The target was the CRISPR type III-B/RAMP module-associated protein Cmr5 from Dethiosulfovibrio.

Target sequence: MTVTREQCFAQRAFKAVSDRIDGFGGSDRDKKLKEYKSFVRSFPALIQSCGLAQALAFAISKNHGDVVEDLMATLDHQGNSQDFQESVRTCQLRDYMRKSREAMDAAGWVKRYADGLIEDKE

Starting nanobody sequence: QVKLEESGGGLVQAGGSLRLSCAASGRTFSINAVGWFRQTPGKERELVAAIIWSSGFTHYADSVKGRFTISRDNAKSTVYLQMNSLKPEDTAVYYCAAIDSVPEKRYWGPGTQVTVSS

Here is the predicted structure of the unmutated complex.
């Protein structure tokens, strides 16, 4: 059965967010989950407003390499975060625009599952 | 609207088994995933297991892997949680949650109590 790109993003984002939830532990688990969810909620809009390269740099500067990794998993990007960031910084404009659209869509799925699987601590 | 209703909770001795059901009704065609959560008094709900509606792809919390199995029955719009080898620390109120994609919203059931005695 052939799956769509959106179905692939959904499945990968589901796994990434689920694994992230399990990966946080210790006394700081609830704080880390809250920070992760809060950043993920804003990340698709950040990509849209600032562009992919700037959104990635901002995420790293705010200690949200976890969000970048989960985005990469959703995109099925091979390699580490630094390779991904370099590819975005050095690709041609057509590839940059395509990567930015795909990343915004993928980040949307990460946001959906973070909203759905992580409790609000209001 | 999506309405969820859990059943199958109760009292069981350690080492025993229970099967929880989460029946979905209403506009269920856009449900993307269903998760089981549990909550003890004074603590936040924690994710126990989740399943993607269309693909059947599953996820389990480390604390329940190998003991719990999540599954679904497409024809009945129902998700199950088979809980084996129950421990006293599994005692909690268990909630199902549906993750809807149109609209993007999470729906909760009212919960079902599971009590595991030693």
């Amino acid at each position: 059965m052939t799956v769509t790109r959106e179905q692939c993003f959904a499945q990968r984002a589901f796994k990434a967010v689920s694994d992230r939830i399990d990966g946080f532990g210790g006394s700081d688990r609830d704080k880390k989950l809250k920070e992760y969810k809060s950043f993920v909620r804003s990340f698709p809009a950040l990509i849209q407003s600032c562009g992919l390269a700037q959104a990635l740099a901002f995420a790293i500067s705010k200690n949200h390499g976890d969000v970048v990794e989960d985005l990469m998993a959703t995109l099925d990007h091979q390699g580490n975060s630094q390779d991904f960031q370099e590819s975005v910084r050095t690709c041609q404009l057509r590839d940059y625009m395509r990567k930015s659209r795909e990343a915004m869509d993928a980040a949307g799925w990460v946001k959906r599952y973070a909203d759905g699987l992580i409790e609000d601590k209001e | 609207q999506v309405k969820l209703e859990e059943s199958g909770g109760g009292l069981v001795q350690a080492g025993g088994s229970l099967r929880l059901s989460c029946a979905a009704s209403g506009r269920t065609f856009s449900i993307n995933a269903v998760g089981w959560f549990r909550q003890t008094p004074g603590k936040e709900r924690e994710l126990v297991a989740a399943i993607i509606w269309s693909s059947g792809f599953t996820h389990y919390a480390d604390s329940v892997k190998g003991r719990f199995t999540i599954s679904r029955d497409n024809a009945k719009s129902t998700v199950y949680l088979q809980m084996n080898s129950l421990k006293p620390e599994d005692t909690a109120v268990y909630y199902c949650a549906a993750i809807d994609s149109v609209p993007e919203k999470r729906y909760w059931g009212p919960g079902t109590q599971v009590t595991v005695s030693s």

The structures and the effects on binding described here were all computed predictions, not measurements.

The first design carried A50G in the nanobody's CDR2 (residues are numbered sequentially along each chain), and it came out behind the starting sequence in the prediction. The alanine methyl group had rested against target F14, and with glycine in its place the complex could not be modelled reliably. Losing a small hydrophobic contact, or loosening the backbone, may have been responsible. The starting sequence remained the baseline.

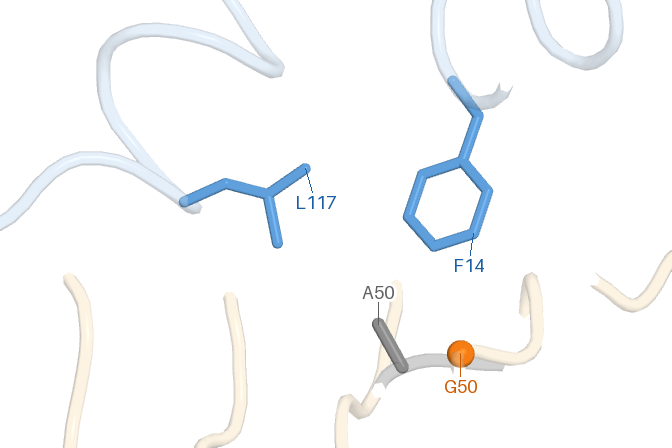
A50G beside target F14 and L117, with the old side chain in gray, the new residue in orange and the target residues in blue. Only one of the repeated predictions is pictured each time, with dashes for its possible hydrogen bonds; only those that persist from model to model count as bonds in the text.

Combining A50G with the CDR3 mutations S101F and R106K gave a design expected to be a stronger binder. S101 had made no lasting contact, whereas F101 lay against target W109, R112 and Y113, whose rings and long arginine side chain offered good surfaces for a phenyl group. K106 kept the packing and backbone hydrogen bond to target G116. It gave up arginine's bonds to the backbone of target D115 and I118, but also escaped the nearby positive charge of target K37. G50 only grazed target F14, and framework F37 and L47 lost contact with target L117. Since A50G alone had been unfavorable, the gain probably came from one or both CDR3 changes. All three mutations entered the baseline.

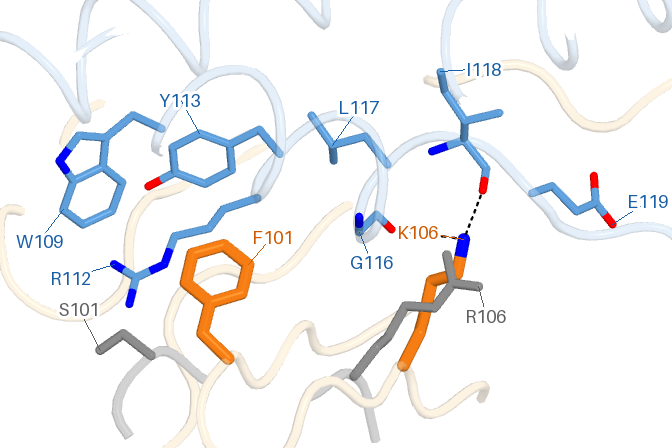
R106K and S101F with nearby target residues, including W109, R112, Y113 and G116.

A design with F57S in CDR2 and F101S and K106L in CDR3 came out far behind in the prediction. In the baseline, F57 had covered target Q11 and F14, F101 had occupied the patch around target W109, and K106 had bonded to the backbone of target G116. The variant had no dependable placement. Replacing two aromatic rings with small polar groups plausibly removed much buried surface, although the individual effects could not be separated.

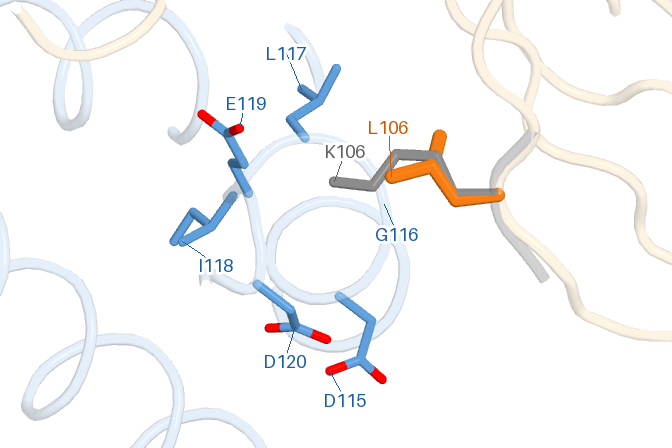
K106L laid onto the earlier design's pose, beside target residues D115 to D120.

With F101Q and K106R, the nanobody was expected to be a much weaker binder. Glutamine replaced the ring that had met target W109, R112 and Y113, while arginine returned to a position where it had earlier sat near target K37. The binding geometry was uncertain. Like the first design, this one combined G50 and R106 with a polar residue at 101, suggesting that glycine was tolerated only with support from CDR3.

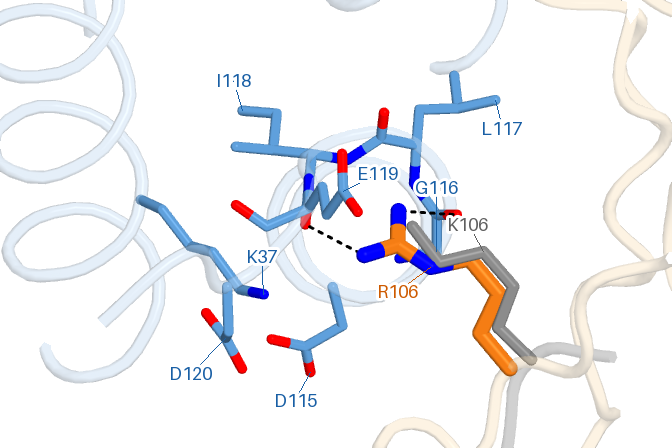
K106R shown with target K37 and the stretch from D115 to D120.

N32D in CDR1, together with G50N and F101L, also left the design far behind the baseline in the prediction. N32 had touched target Y113 and formed a hydrogen bond with it. The mutations put a charge at that contact, a polar amide near target F14, and a smaller, nonaromatic group at binder position 101. Any of these could have been costly, and no trustworthy structure emerged to distinguish them.

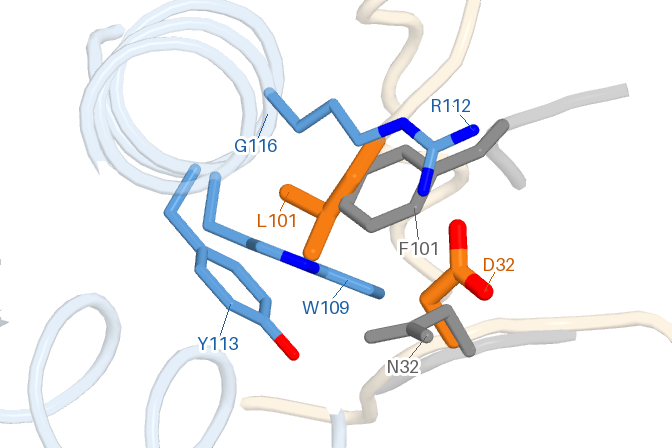
F101L and N32D laid onto the earlier design's pose, near target W109, R112, Y113 and G116.

The single CDR3 mutation I99L came out far ahead in the prediction. Leucine lay against target G116 and L117, just as isoleucine had. Elsewhere, framework F37 regained target L117, framework E44 exchanged its salt bridge with target K121 for a hydrogen bond to that residue's backbone, and binder N32 lost its packing against target Y113. These shifts did not clearly explain so large a gain. Moving the side-chain branch one carbon outward may have improved the fit against the helix, where glycine allows a close approach. I99L was carried forward.

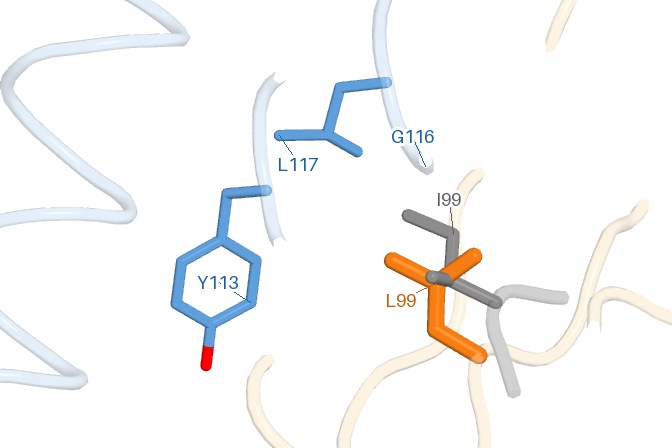
I99L next to target Y113, G116 and L117.

The combination of N32A, I52L and L99H was expected to bind much more weakly than this new baseline. Alanine could not supply the side-chain hydrogen bond of N32 to target Y113, and histidine brought a polar ring to the site facing target G116 and L117. In CDR2, I52L reshaped a side chain that had touched target Q11 and F14. The prediction did not settle on a binding arrangement, so the new contacts were unknown.

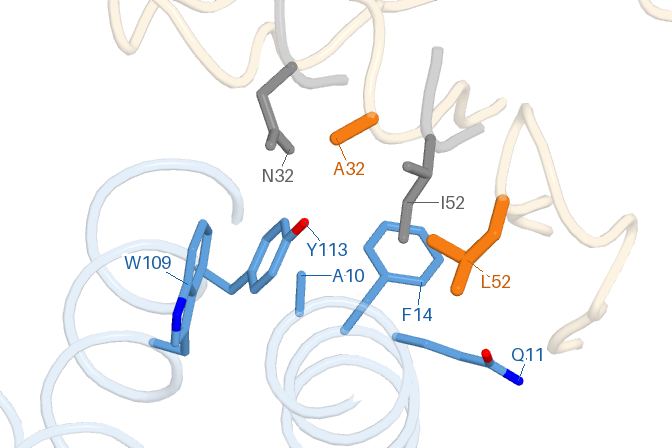
I52L and N32A with target A10, Q11, F14, W109 and Y113.

Two CDR2 mutations, S55N and H59W, put the next design ahead in the prediction. N55 preserved serine's hydrogen bond to target Q11. H59 had lain against target F14, S18 and D19 and bonded to D22. Tryptophan spread farther along that helix, covering target F14, K15, S18, D19 and D22 and forming a hydrogen bond with D19. An indole offers both a broad face and an NH donor, which seemed well suited to this partly hydrophobic, partly acidic surface. The contacts changed most at position 59, but neither mutation was tried alone, and both joined the baseline.

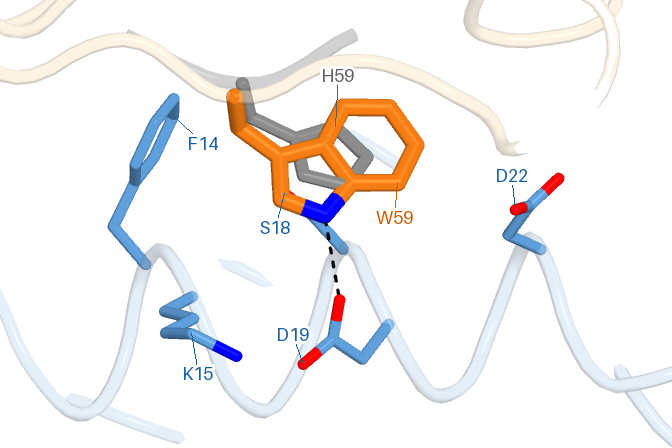
H59W alongside target F14, K15, S18, D19 and D22.

Tried by itself, I52L came out about level with the baseline in the prediction. Leucine retained the contacts with target Q11 and F14 and also reached Y113, with no evident benefit. This tolerance suggested that the earlier loss with N32A, I52L and L99H owed more to the other two mutations. The baseline kept I52.

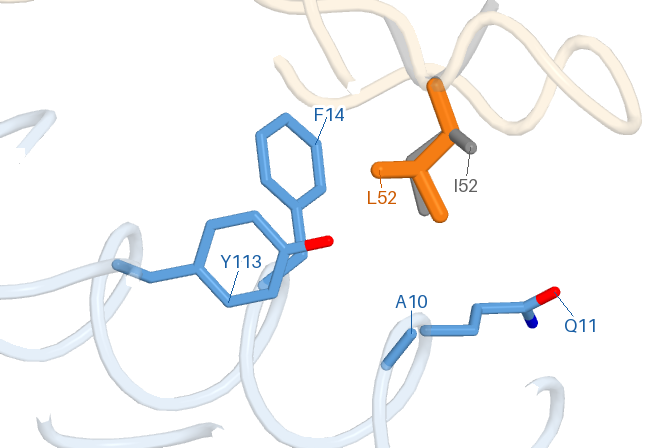
I52L among target A10, Q11, F14 and Y113.

F57H produced what was expected to be a much weaker binder. Phenylalanine had spanned target Q11, F14 and K15, whereas histidine touched only Q11, to which it formed a hydrogen bond. The new bond apparently could not repay the loss of nonpolar contact with the target's phenyl ring and lysine chain.

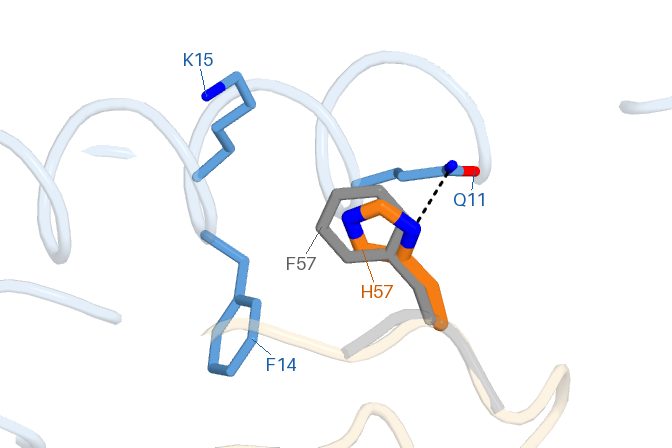
F57H facing target Q11, F14 and K15.

The pair F101Y and K106E fell far behind in the prediction. Tyrosine added a hydroxyl to the ring that had met target W109, R112 and Y113. Glutamate reversed the charge beside target G116, and its side chain could not donate a hydrogen bond to the backbone there. An acid would plausibly be unwelcome among the carbonyls at a helix end, but without a reliable model of the complex the hydroxyl could not be excluded as a cause.

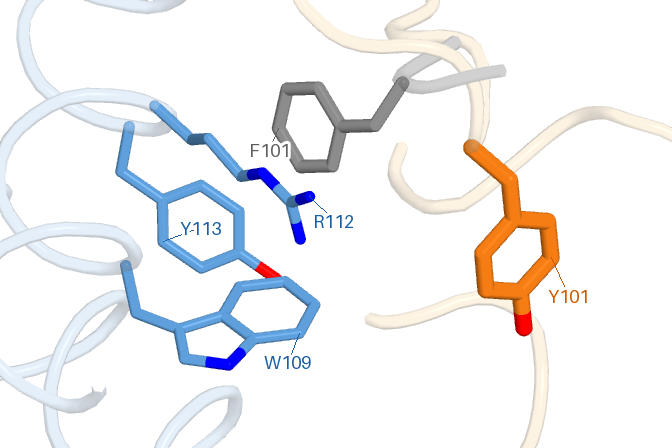
F101Y laid onto the earlier design's pose, with target W109, R112 and Y113.

A design bearing G50F was expected to be a weaker binder. Where glycine had scarcely reached target F14, phenylalanine contacted both F14 and L117, while framework L47 lost its own contact with target L117. The ring may have crowded an existing interaction instead of filling empty space.

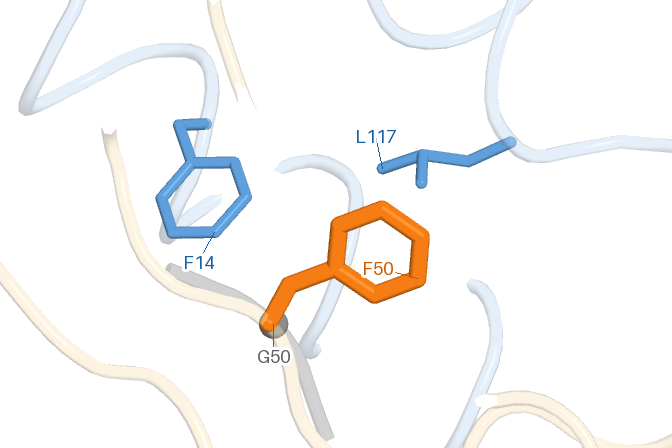
G50F beside target F14 and L117.

When N32T, F57P and F101Y were introduced together, the design came out far behind in the prediction. Threonine altered a hydrogen-bonding partner of target Y113, proline removed the aromatic cover from target Q11, F14 and K15 while constraining the backbone, and tyrosine again added a hydroxyl near target W109. The resulting complex was too uncertain to interpret. Both designs containing Y101 had now fared poorly, although neither isolated its effect.

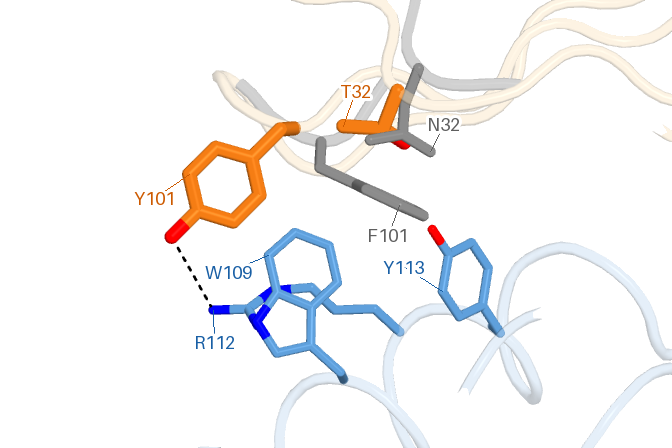
F101Y and N32T near target W109, R112 and Y113.

The mutation W59L was expected to weaken binding greatly. Leucine still touched target F14 and S18, but no longer reached K15, D19 or D22, and the hydrogen bond to D19 disappeared. Binder L99 also lost target L117, and a new salt bridge between binder E104 and target K111 did not compensate. Hydrophobicity alone appeared insufficient at position 59, where the reach and donor group of tryptophan probably mattered.

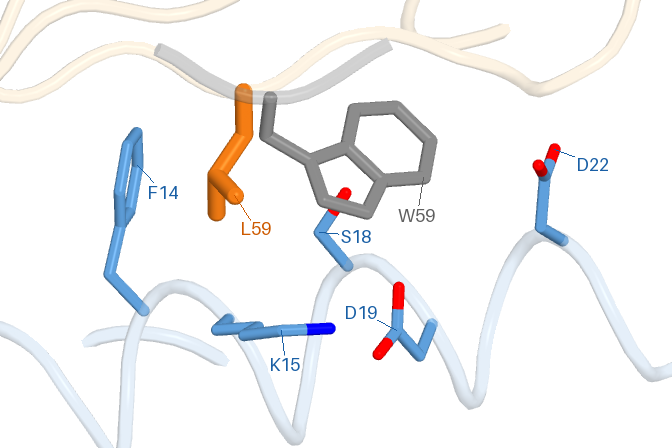
W59L alongside target F14, K15, S18, D19 and D22.

Pairing G50A with F57V placed the design behind the baseline in the prediction. Alanine restored the contact with target F14, and valine held on to target Q11 and F14 but fell short of K15. Binder N55 lost its hydrogen bond to target Q11, while binder L47 and L99 lost target S18 and Y113, respectively. The smaller side chain at 57 was a plausible cause, consistent with F57H, although a contribution from alanine could not be ruled out.

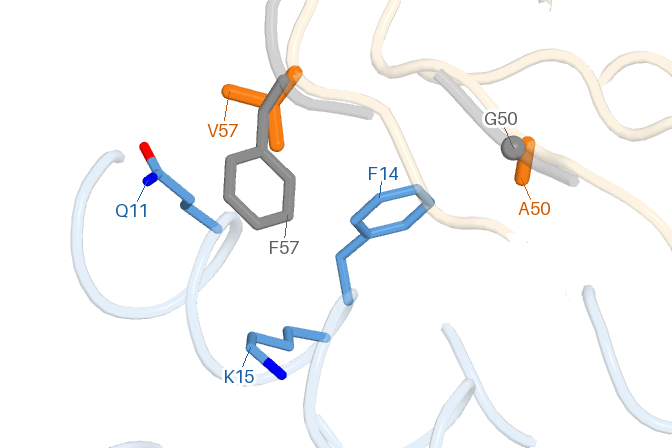
F57V and G50A with target Q11, F14 and K15.

A design containing N55D, F57Y and L99R was expected to be a far weaker binder. L99 had been nestled against target Y113, G116 and L117, a largely nonpolar site that would probably accommodate a long, charged arginine poorly. The other mutations placed a negative charge beside target Q11 and a hydroxyl on the ring covering target F14. No convincing arrangement was found for the complex, and the loss could not be assigned to one change.

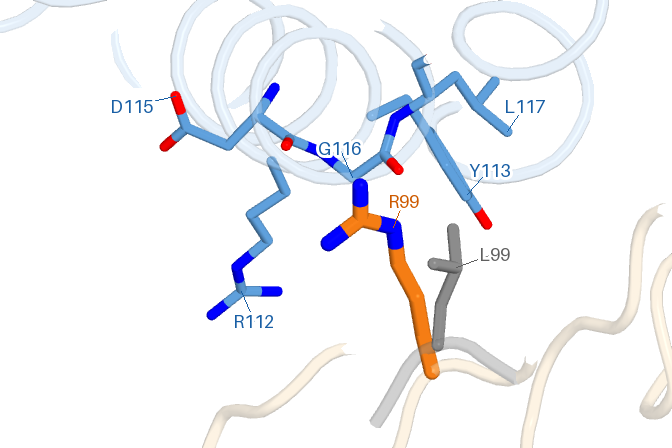
L99R laid onto the earlier design's pose, near target R112, Y113, D115, G116 and L117.

The best design overall carried A50G, S55N, H59W, I99L, S101F and R106K. It came out far ahead of the starting nanobody in the prediction, and its interface was modelled with confidence.

Final sequence: QVKLEESGGGLVQAGGSLRLSCAASGRTFSINAVGWFRQTPGKERELVAGIIWSNGFTWYADSVKGRFTISRDNAKSTVYLQMNSLKPEDTAVYYCAALDFVPEKKYWGPGTQVTVSS

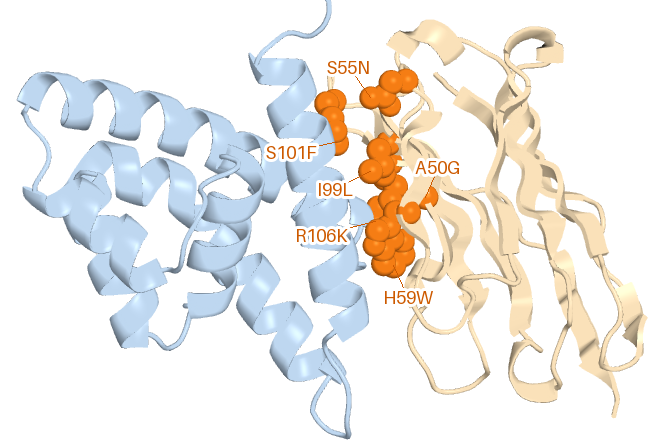
The whole final complex, with the target in pale blue, the binder in pale orange and the side chains that differ from the start as orange spheres.

Against Cmr5, the predictions favored large, well-fitted hydrophobic side chains on two helical surfaces. Along target Q11 to D22, they favored phenylalanine at binder position 57 and tryptophan at 59, with either isoleucine or leucine at 52 and a hydrogen bond from 55 to target Q11. Along target W109 to L117, they favored leucine over isoleucine at binder position 99, and phenylalanine at 101 together with lysine at 106. Binder N32 bonded to target Y113, although its importance was never tested alone.

The predictions disfavored histidine at 57, leucine at 59 and phenylalanine at 50, where glycine was itself acceptable only alongside the CDR3 changes. Combinations that put polar or charged residues at 99, replaced F101 or made 106 acidic also fared badly, with less certainty about the cause. An added hydrogen bond or contact brought no predicted benefit when it came at the expense of the existing cover on target F14 or L117, as with F57H and G50F.